Scientist: A lone aspartate sits among the mostly uncharged residues of this site on a bacterial methylated-DNA--protein-cysteine methyltransferase.

The target is: MDAAALDDAVRRHFAIAAAHPDGLSLGILDSPLGPLLAATDHAAVVLLEFAEPARLDRQLQRLRLHFPMAASLRDSPLLGQLKRELQQYFDGTRTRFDVPLSFPGTPFQRRVWQQLLTIPYGETRAYEDLAAELGAVSAARAVGTANGSNRLAILIPCHRVVNKNGSLGGYGGGLWRKQHLLTLESAQRSLL

Our 63-residue minibinder starts as: MTEEEFKKILRKLRKKFSEPEFKELMAKFGVEDFNYEKAEKAYKEGGLAYMITALIARKYLKQ

Computed backbone of the complex, before any changes:
Amino acid sequence: MDAAALDDAVRRHFAIAAAHPDGLSLGILDSPLGPLLAATDHAAVVLLEFAEPARLDRQLQRLRLHFPMAASLRDSPLLGQLKRELQQYFDGTRTRFDVPLSFPGTPFQRRVWQQLLTIPYGETRAYEDLAAELGAVSAARAVGTANGSNRLAILIPCHRVVNKNGSLGGYGGGLWRKQHLLTLESAQRSLL
Amino acid sequence: MTEEEFKKILRKLRKKFSEPEFKELMAKFGVEDFNYEKAEKAYKEGGLAYMITALIARKYLKQ
Repeated sequence: MDAAALDDAVRRHFAIAAAHPDGLSLGILDSPLGPLLAATDHAAVVLLEFAEPARLDRQLQRLRLHFPMAASLRDSPLLGQLKRELQQYFDGTRTRFDVPLSFPGTPFQRRVWQQLLTIPYGETRAYEDLAAELGAVSAARAVGTANGSNRLAILIPCHRVVNKNGSLGGYGGGLWRKQHLLTLESAQRSLL
Repeated sequence: MTEEEFKKILRKLRKKFSEPEFKELMAKFGVEDFNYEKAEKAYKEGGLAYMITALIARKYLKQ
């Protein structure tokens, strides 16, 4: 996906402004697993999702629901930091992210996402185990739904949650990406 | 990393691992039928081949 395609899509969903303290900065970040749509406000990363041309409009529409402000396509310090940290992650030199995150949601969604943030690099958890940690084994389906609602791919490590039997379950960026992320992290742990 | 940096690490890997050694090492981490010619394309092609090559460079080349 190129900058012109992003610009066209952003203009369909957002008012465009010069970089402004109260607006979003949006961009496409390259990765070995394909382009990532990223957005920041002045304080934090608010979106990181694998960008697919067919899904771009829906991704932007959903972003606008939570962040209904003007957008800029100019670089920002936080997008620059995110780009560097992601490059380091994919190169195998970074296992923790320093970039600040903002993930509004229901109280339950936020509890799930906070729990995901505790899963160490190179480790996995079962959906059932996360549900038990949140106080109810019977909540495993609801945990899976909240896991799938994560807007901060990689940064909130929803890819680290798998079925008890080891099968992948779901992933918004596609199961092949989930497998590759897990393989990268496992290989890094094995080599280092 | 930049493409120039990646080319530099491939030159260093070629000095450290023969073709058969590199192929076997990459296969250990799920990248089958690999070689240095394919590795030269991995920066632009991405995927597991790029990521594992970068990791191996991290492990075995002095920084």

What evidence do we have?

Colleague: Every structure and effect here is computed, with no binding measurements behind it. That aspartate is the target's D91. Each mutant is compared with the template, the best binder design so far.

Scientist: What about M1R with F29M?

Colleague: The binder's M1 makes a backbone hydrogen bond with target D91, while F29, in helix 2, rests on target A187 and L191. Predicted affinity is much lower, and no reliable pose emerges. Methionine may replace the broad aromatic ring poorly, though M1R could also contribute.

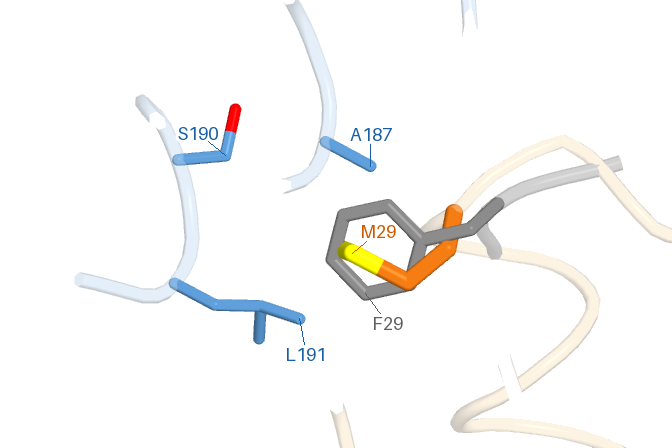
F29M near target A187, S190 and L191, with the old side chain gray, the new one orange and target residues blue. The close-ups each come from a single predicted structure, whose polar contacts are dashed; the text follows the consensus of the predictions, so the two can differ.

Scientist: And Y50M with L55I?

Colleague: Both are in binder helix 4. Y50 lies against target P32 and hydrogen-bonds to D91; L55 touches target G92, L184, A187, Q188 and L191. This mutant is expected to be a far weaker binder, with uncertain placement. Methionine lacks tyrosine's hydroxyl, and isoleucine's branching near the backbone may spoil the fit.

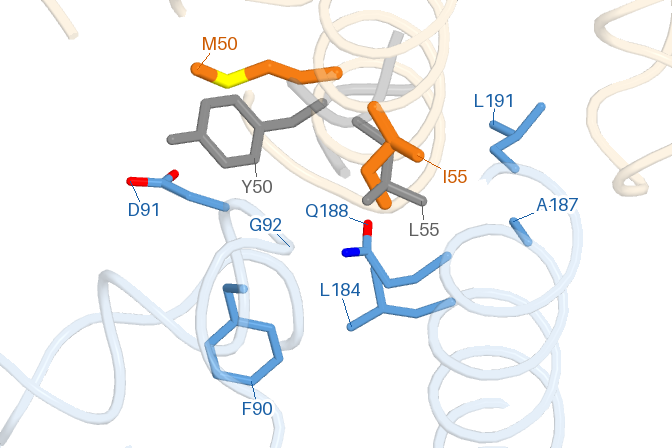
L55I and Y50M with target F90, D91, G92, L184, A187, Q188 and L191.

Scientist: Suppose those positions take Y50H and L55K?

Colleague: The same tyrosine and leucine contacts are at stake. The pair is predicted to be very harmful, leaving no dependable pose. Histidine may be too short to reach target D91, and lysine would bring charge to a largely nonpolar patch.

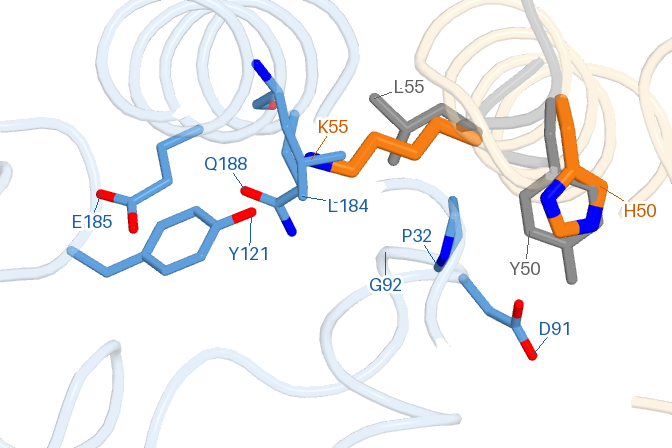
L55K and Y50H, overlaid on the template's pose, with target P32, D91, G92, L184 and Q188 among the residues drawn.

Scientist: How about F29M with I52S?

Colleague: Binder F29 covers target A187 and L191, while I52 only grazes A187. Predicted affinity is far lower, and the docking is unresolved. Both F29M mutants fare badly, which points toward the ring, but serine could also weaken helix 4.

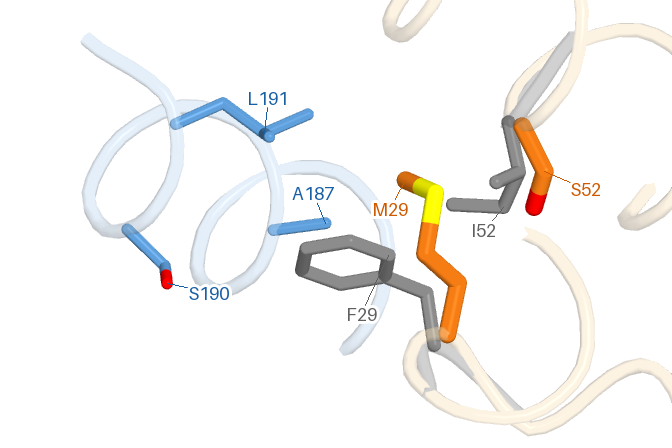
F29M and I52S, overlaid on the template's pose, near target A187, S190 and L191.

Scientist: What do F34A and K62G do?

Colleague: Both change binder loop residues with no lasting target contact. The mutant is expected to be a stronger binder and becomes the template. Neither new residue holds on to the target either, so contacts don't explain the gain.

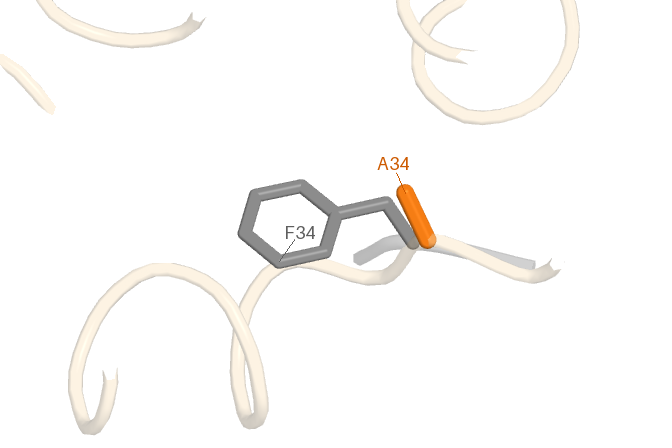
F34A, with no target residue close enough to draw.

Scientist: What happens with G47I and R58T?

Colleague: Binder G47, in a loop, forms a backbone-to-backbone hydrogen bond with target P32. R58, in helix 4, now lies along target G92, T93 and L192. These substitutions are predicted to be severely harmful, and no convincing pose remains. Isoleucine may distort a turn that suits glycine, while threonine lacks arginine's reach.

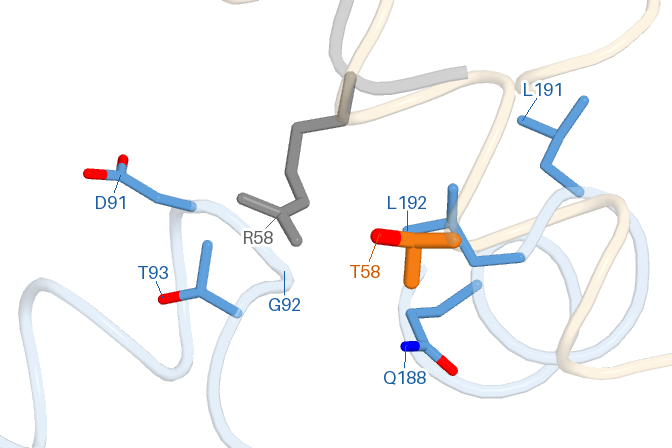
R58T, overlaid on the template's pose, near target D91, G92, T93, Q188, L191 and L192.

Scientist: And two glutamates, L55E and R58E?

Colleague: Binder L55 sits against target G92, L184, A187 and Q188, and R58 against G92, T93 and L192. Predicted affinity is much lower, with no trustworthy arrangement. Both side chains are lost, and their acidic replacements may also be repelled by target D91.

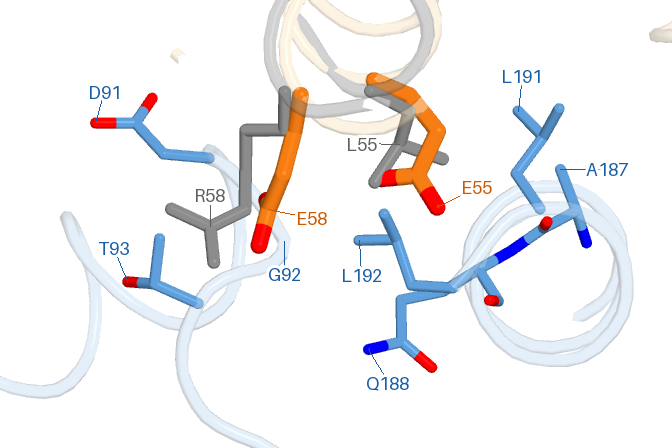
L55E and R58E, overlaid on the template's pose, with target D91, G92, T93, A187, Q188, L191 and L192.

Scientist: What about M1F with Y50H?

Colleague: Both original binder residues hydrogen-bond to target D91, and Y50 also meets P32. A far weaker binder is expected, its position unclear. Since M1 bonds through backbone, I suspect the missing tyrosine more, though neither substitution is isolated.

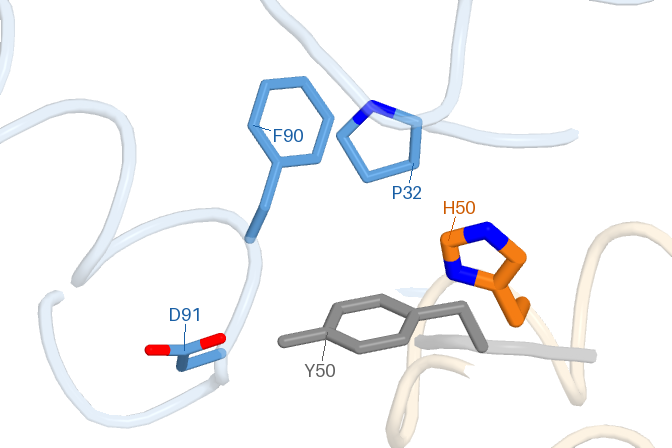
Y50H beside target P32, F90 and D91.

Scientist: And Y50F with K59E?

Colleague: Binder Y50 links target P32 and D91. K59 hydrogen-bonds to the backbone of target L191 and touches L191 and L192. The combination is predicted to be highly harmful and yields no reliable pose. Phenylalanine keeps the ring without the hydroxyl, so that bond may matter, but the charge reversal at 59 could also be responsible.

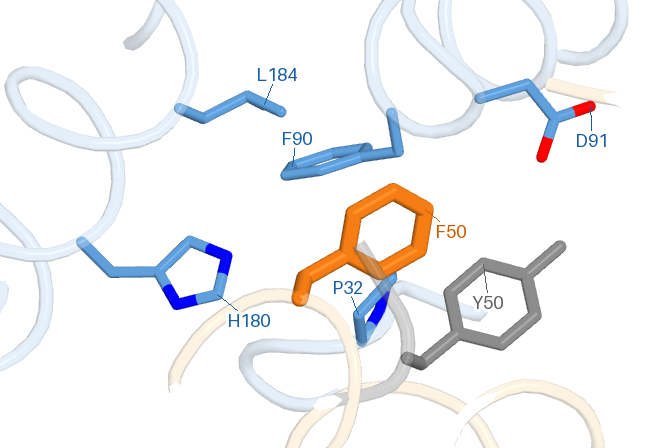
Y50F with target P32, F90, D91, H180 and L184.

Scientist: How do L25K and A54V fare?

Colleague: Binder L25 has no persistent target contact, and A54, in helix 4, just brushes target D91. Predicted affinity is higher, so both join the template. K25 makes no steady contact, but V54 settles against target D91, perhaps filling a gap. Binder F29 gains target S190, while M1 loses its bond to D91 and L55 its contact with G92. Neither substitution can take sole credit.

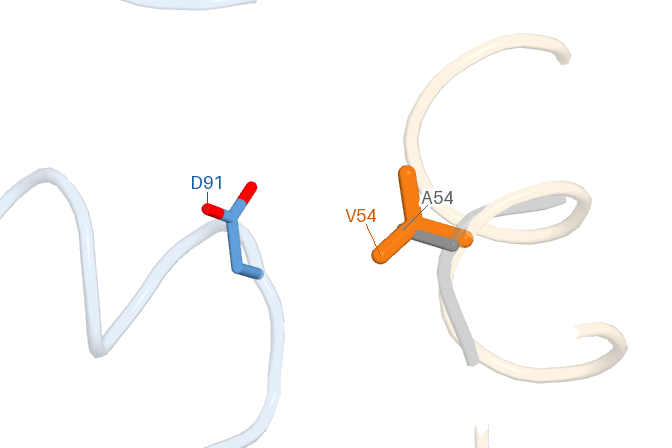
A54V beside target D91.

Scientist: What of I9A with K59A?

Colleague: Binder I9, in helix 1, has no steady target contact; K59 now just leans on target L191. This pair is predicted to be helpful and is carried forward. A9 remains outside the interface, and A59 still touches target L191, so lysine seems dispensable. Binder M1 regains its bond to target D91, and R58 forms a salt bridge with that aspartate, which may explain the gain.

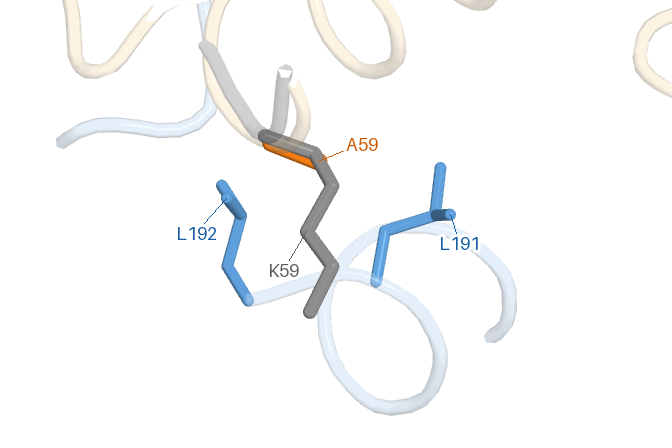
K59A near target L191 and L192.

Scientist: And L55A with I56V?

Colleague: Binder L55 contacts target L184, A187 and Q188, while I56 skims L191. The mutant is expected to be a much weaker binder. V56 still skims target L191, but A55 keeps only Q188, and binder R58 loses target L192. Alanine is probably too small to cover the patch that leucine fits.

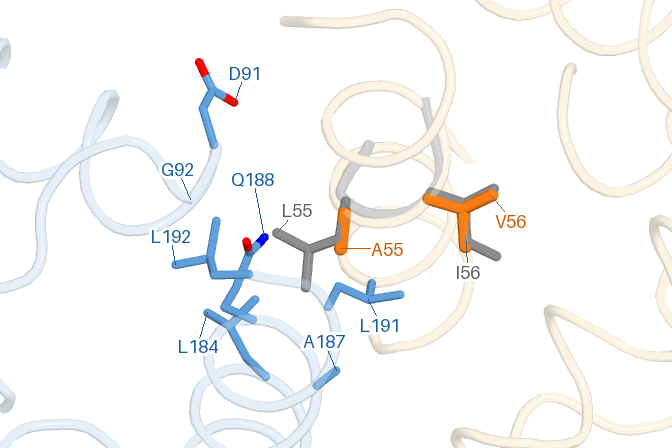
L55A and I56V with target D91, G92, L184, A187, Q188, L191 and L192.

Scientist: What about F29Q with I52L?

Colleague: Binder F29 spans target A187, S190 and L191; I52 lightly touches T183 and A187. Predicted affinity is far lower, and placement is uncertain. Glutamine, like methionine, lacks the flat ring that seems to suit this surface, though I52L may share the blame.

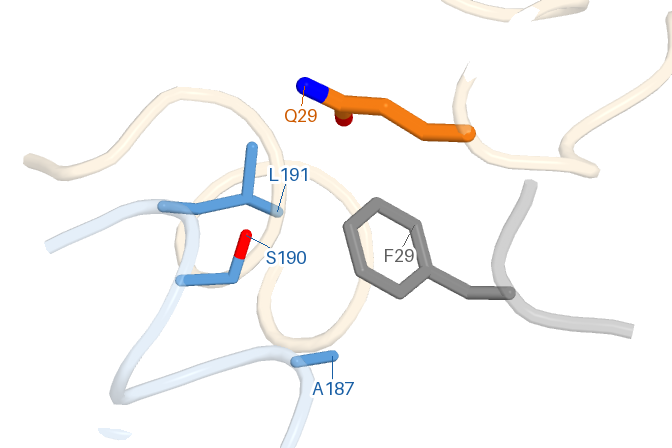
F29Q, overlaid on the template's pose, near target A187, S190 and L191.

Scientist: How does L48I do with L55A?

Colleague: Binder L48, in helix 4, rests on target H180 and T183, and L55 on L184, A187 and Q188. Together they are predicted to be very harmful, with no credible pose. The earlier L55A mutant kept its pose, hinting that isoleucine at 48 adds trouble, but the templates' other positions matter too, since that mutant also carries I56V.

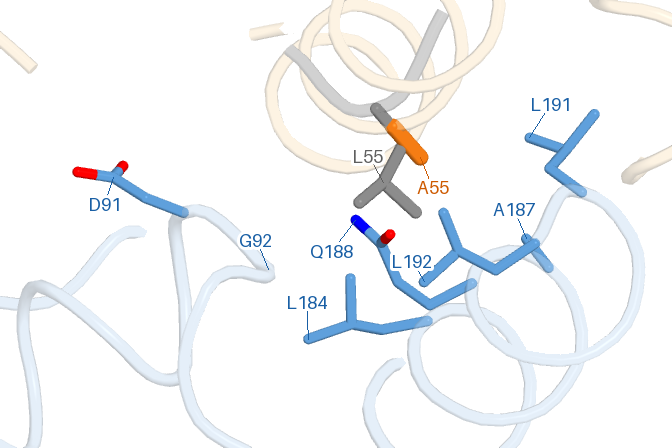
L55A with target D91, G92, L184, A187, Q188, L191 and L192.

Scientist: And L48I with L55K?

Colleague: The same two leucines give way along the target helix from H180 to Q188. A much weaker binder is expected, again without a settled pose. Every mutant replacing binder L55 fares badly, suggesting that leucine's size, shape and nonpolar character all count, although each carries a second substitution.

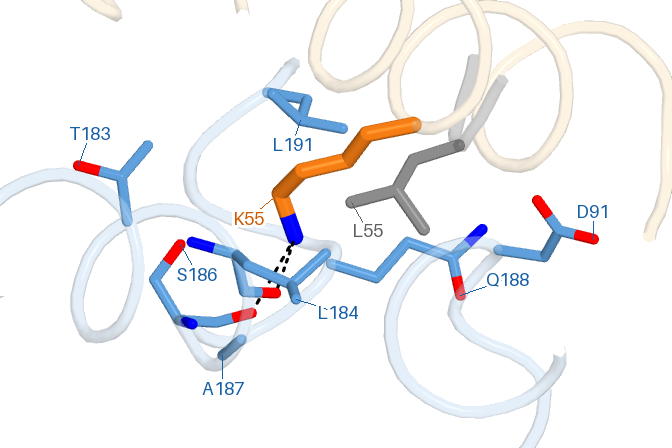
L55K, overlaid near target D91, T183, L184, S186, A187, Q188 and L191.

Scientist: Which design comes out best overall?

Colleague: The one carrying I9A, L25K, F34A, A54V, K59A and K62G. Its predicted affinity is far higher than the starting design's, and its interface is modelled with confidence.

Its sequence is: MTEEEFKKALRKLRKKFSEPEFKEKMAKFGVEDANYEKAEKAYKEGGLAYMITVLIARAYLGQ

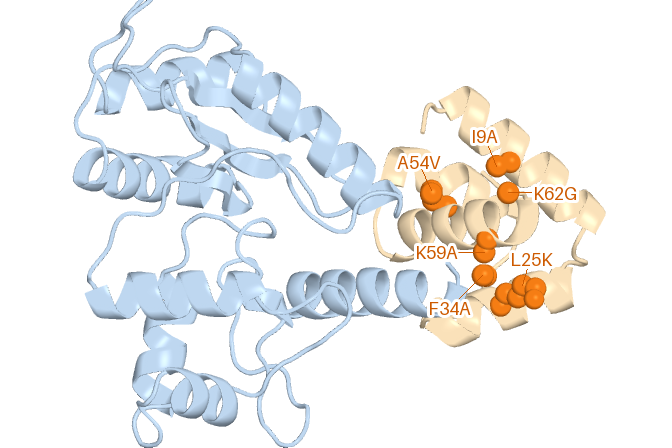
The final complex, with the target pale blue, the binder pale orange and side chains that differ from the start as orange spheres.

Scientist: So what does this target want from a binder?

Colleague: The predictions favor nonpolar coverage of the target helix from H180 to L191, with binder leucines at 48 and 55 and phenylalanine at 29. Binder M51, never varied, reaches target P32, L33, F90, H180 and L184. Around target D91, they favor tyrosine at binder 50 for a hydrogen bond, valine at 54 for packing and arginine at 58 for a salt bridge. Glycine at 47 suits the backbone bond to target P32, and alanine suffices at 59.

They disfavor shrinking, reshaping or charging binder L55, removing the ring at 29 or the hydroxyl at 50, and introducing glutamate at 58 or 59. All substitutions come in pairs, so each single-position preference remains an inference.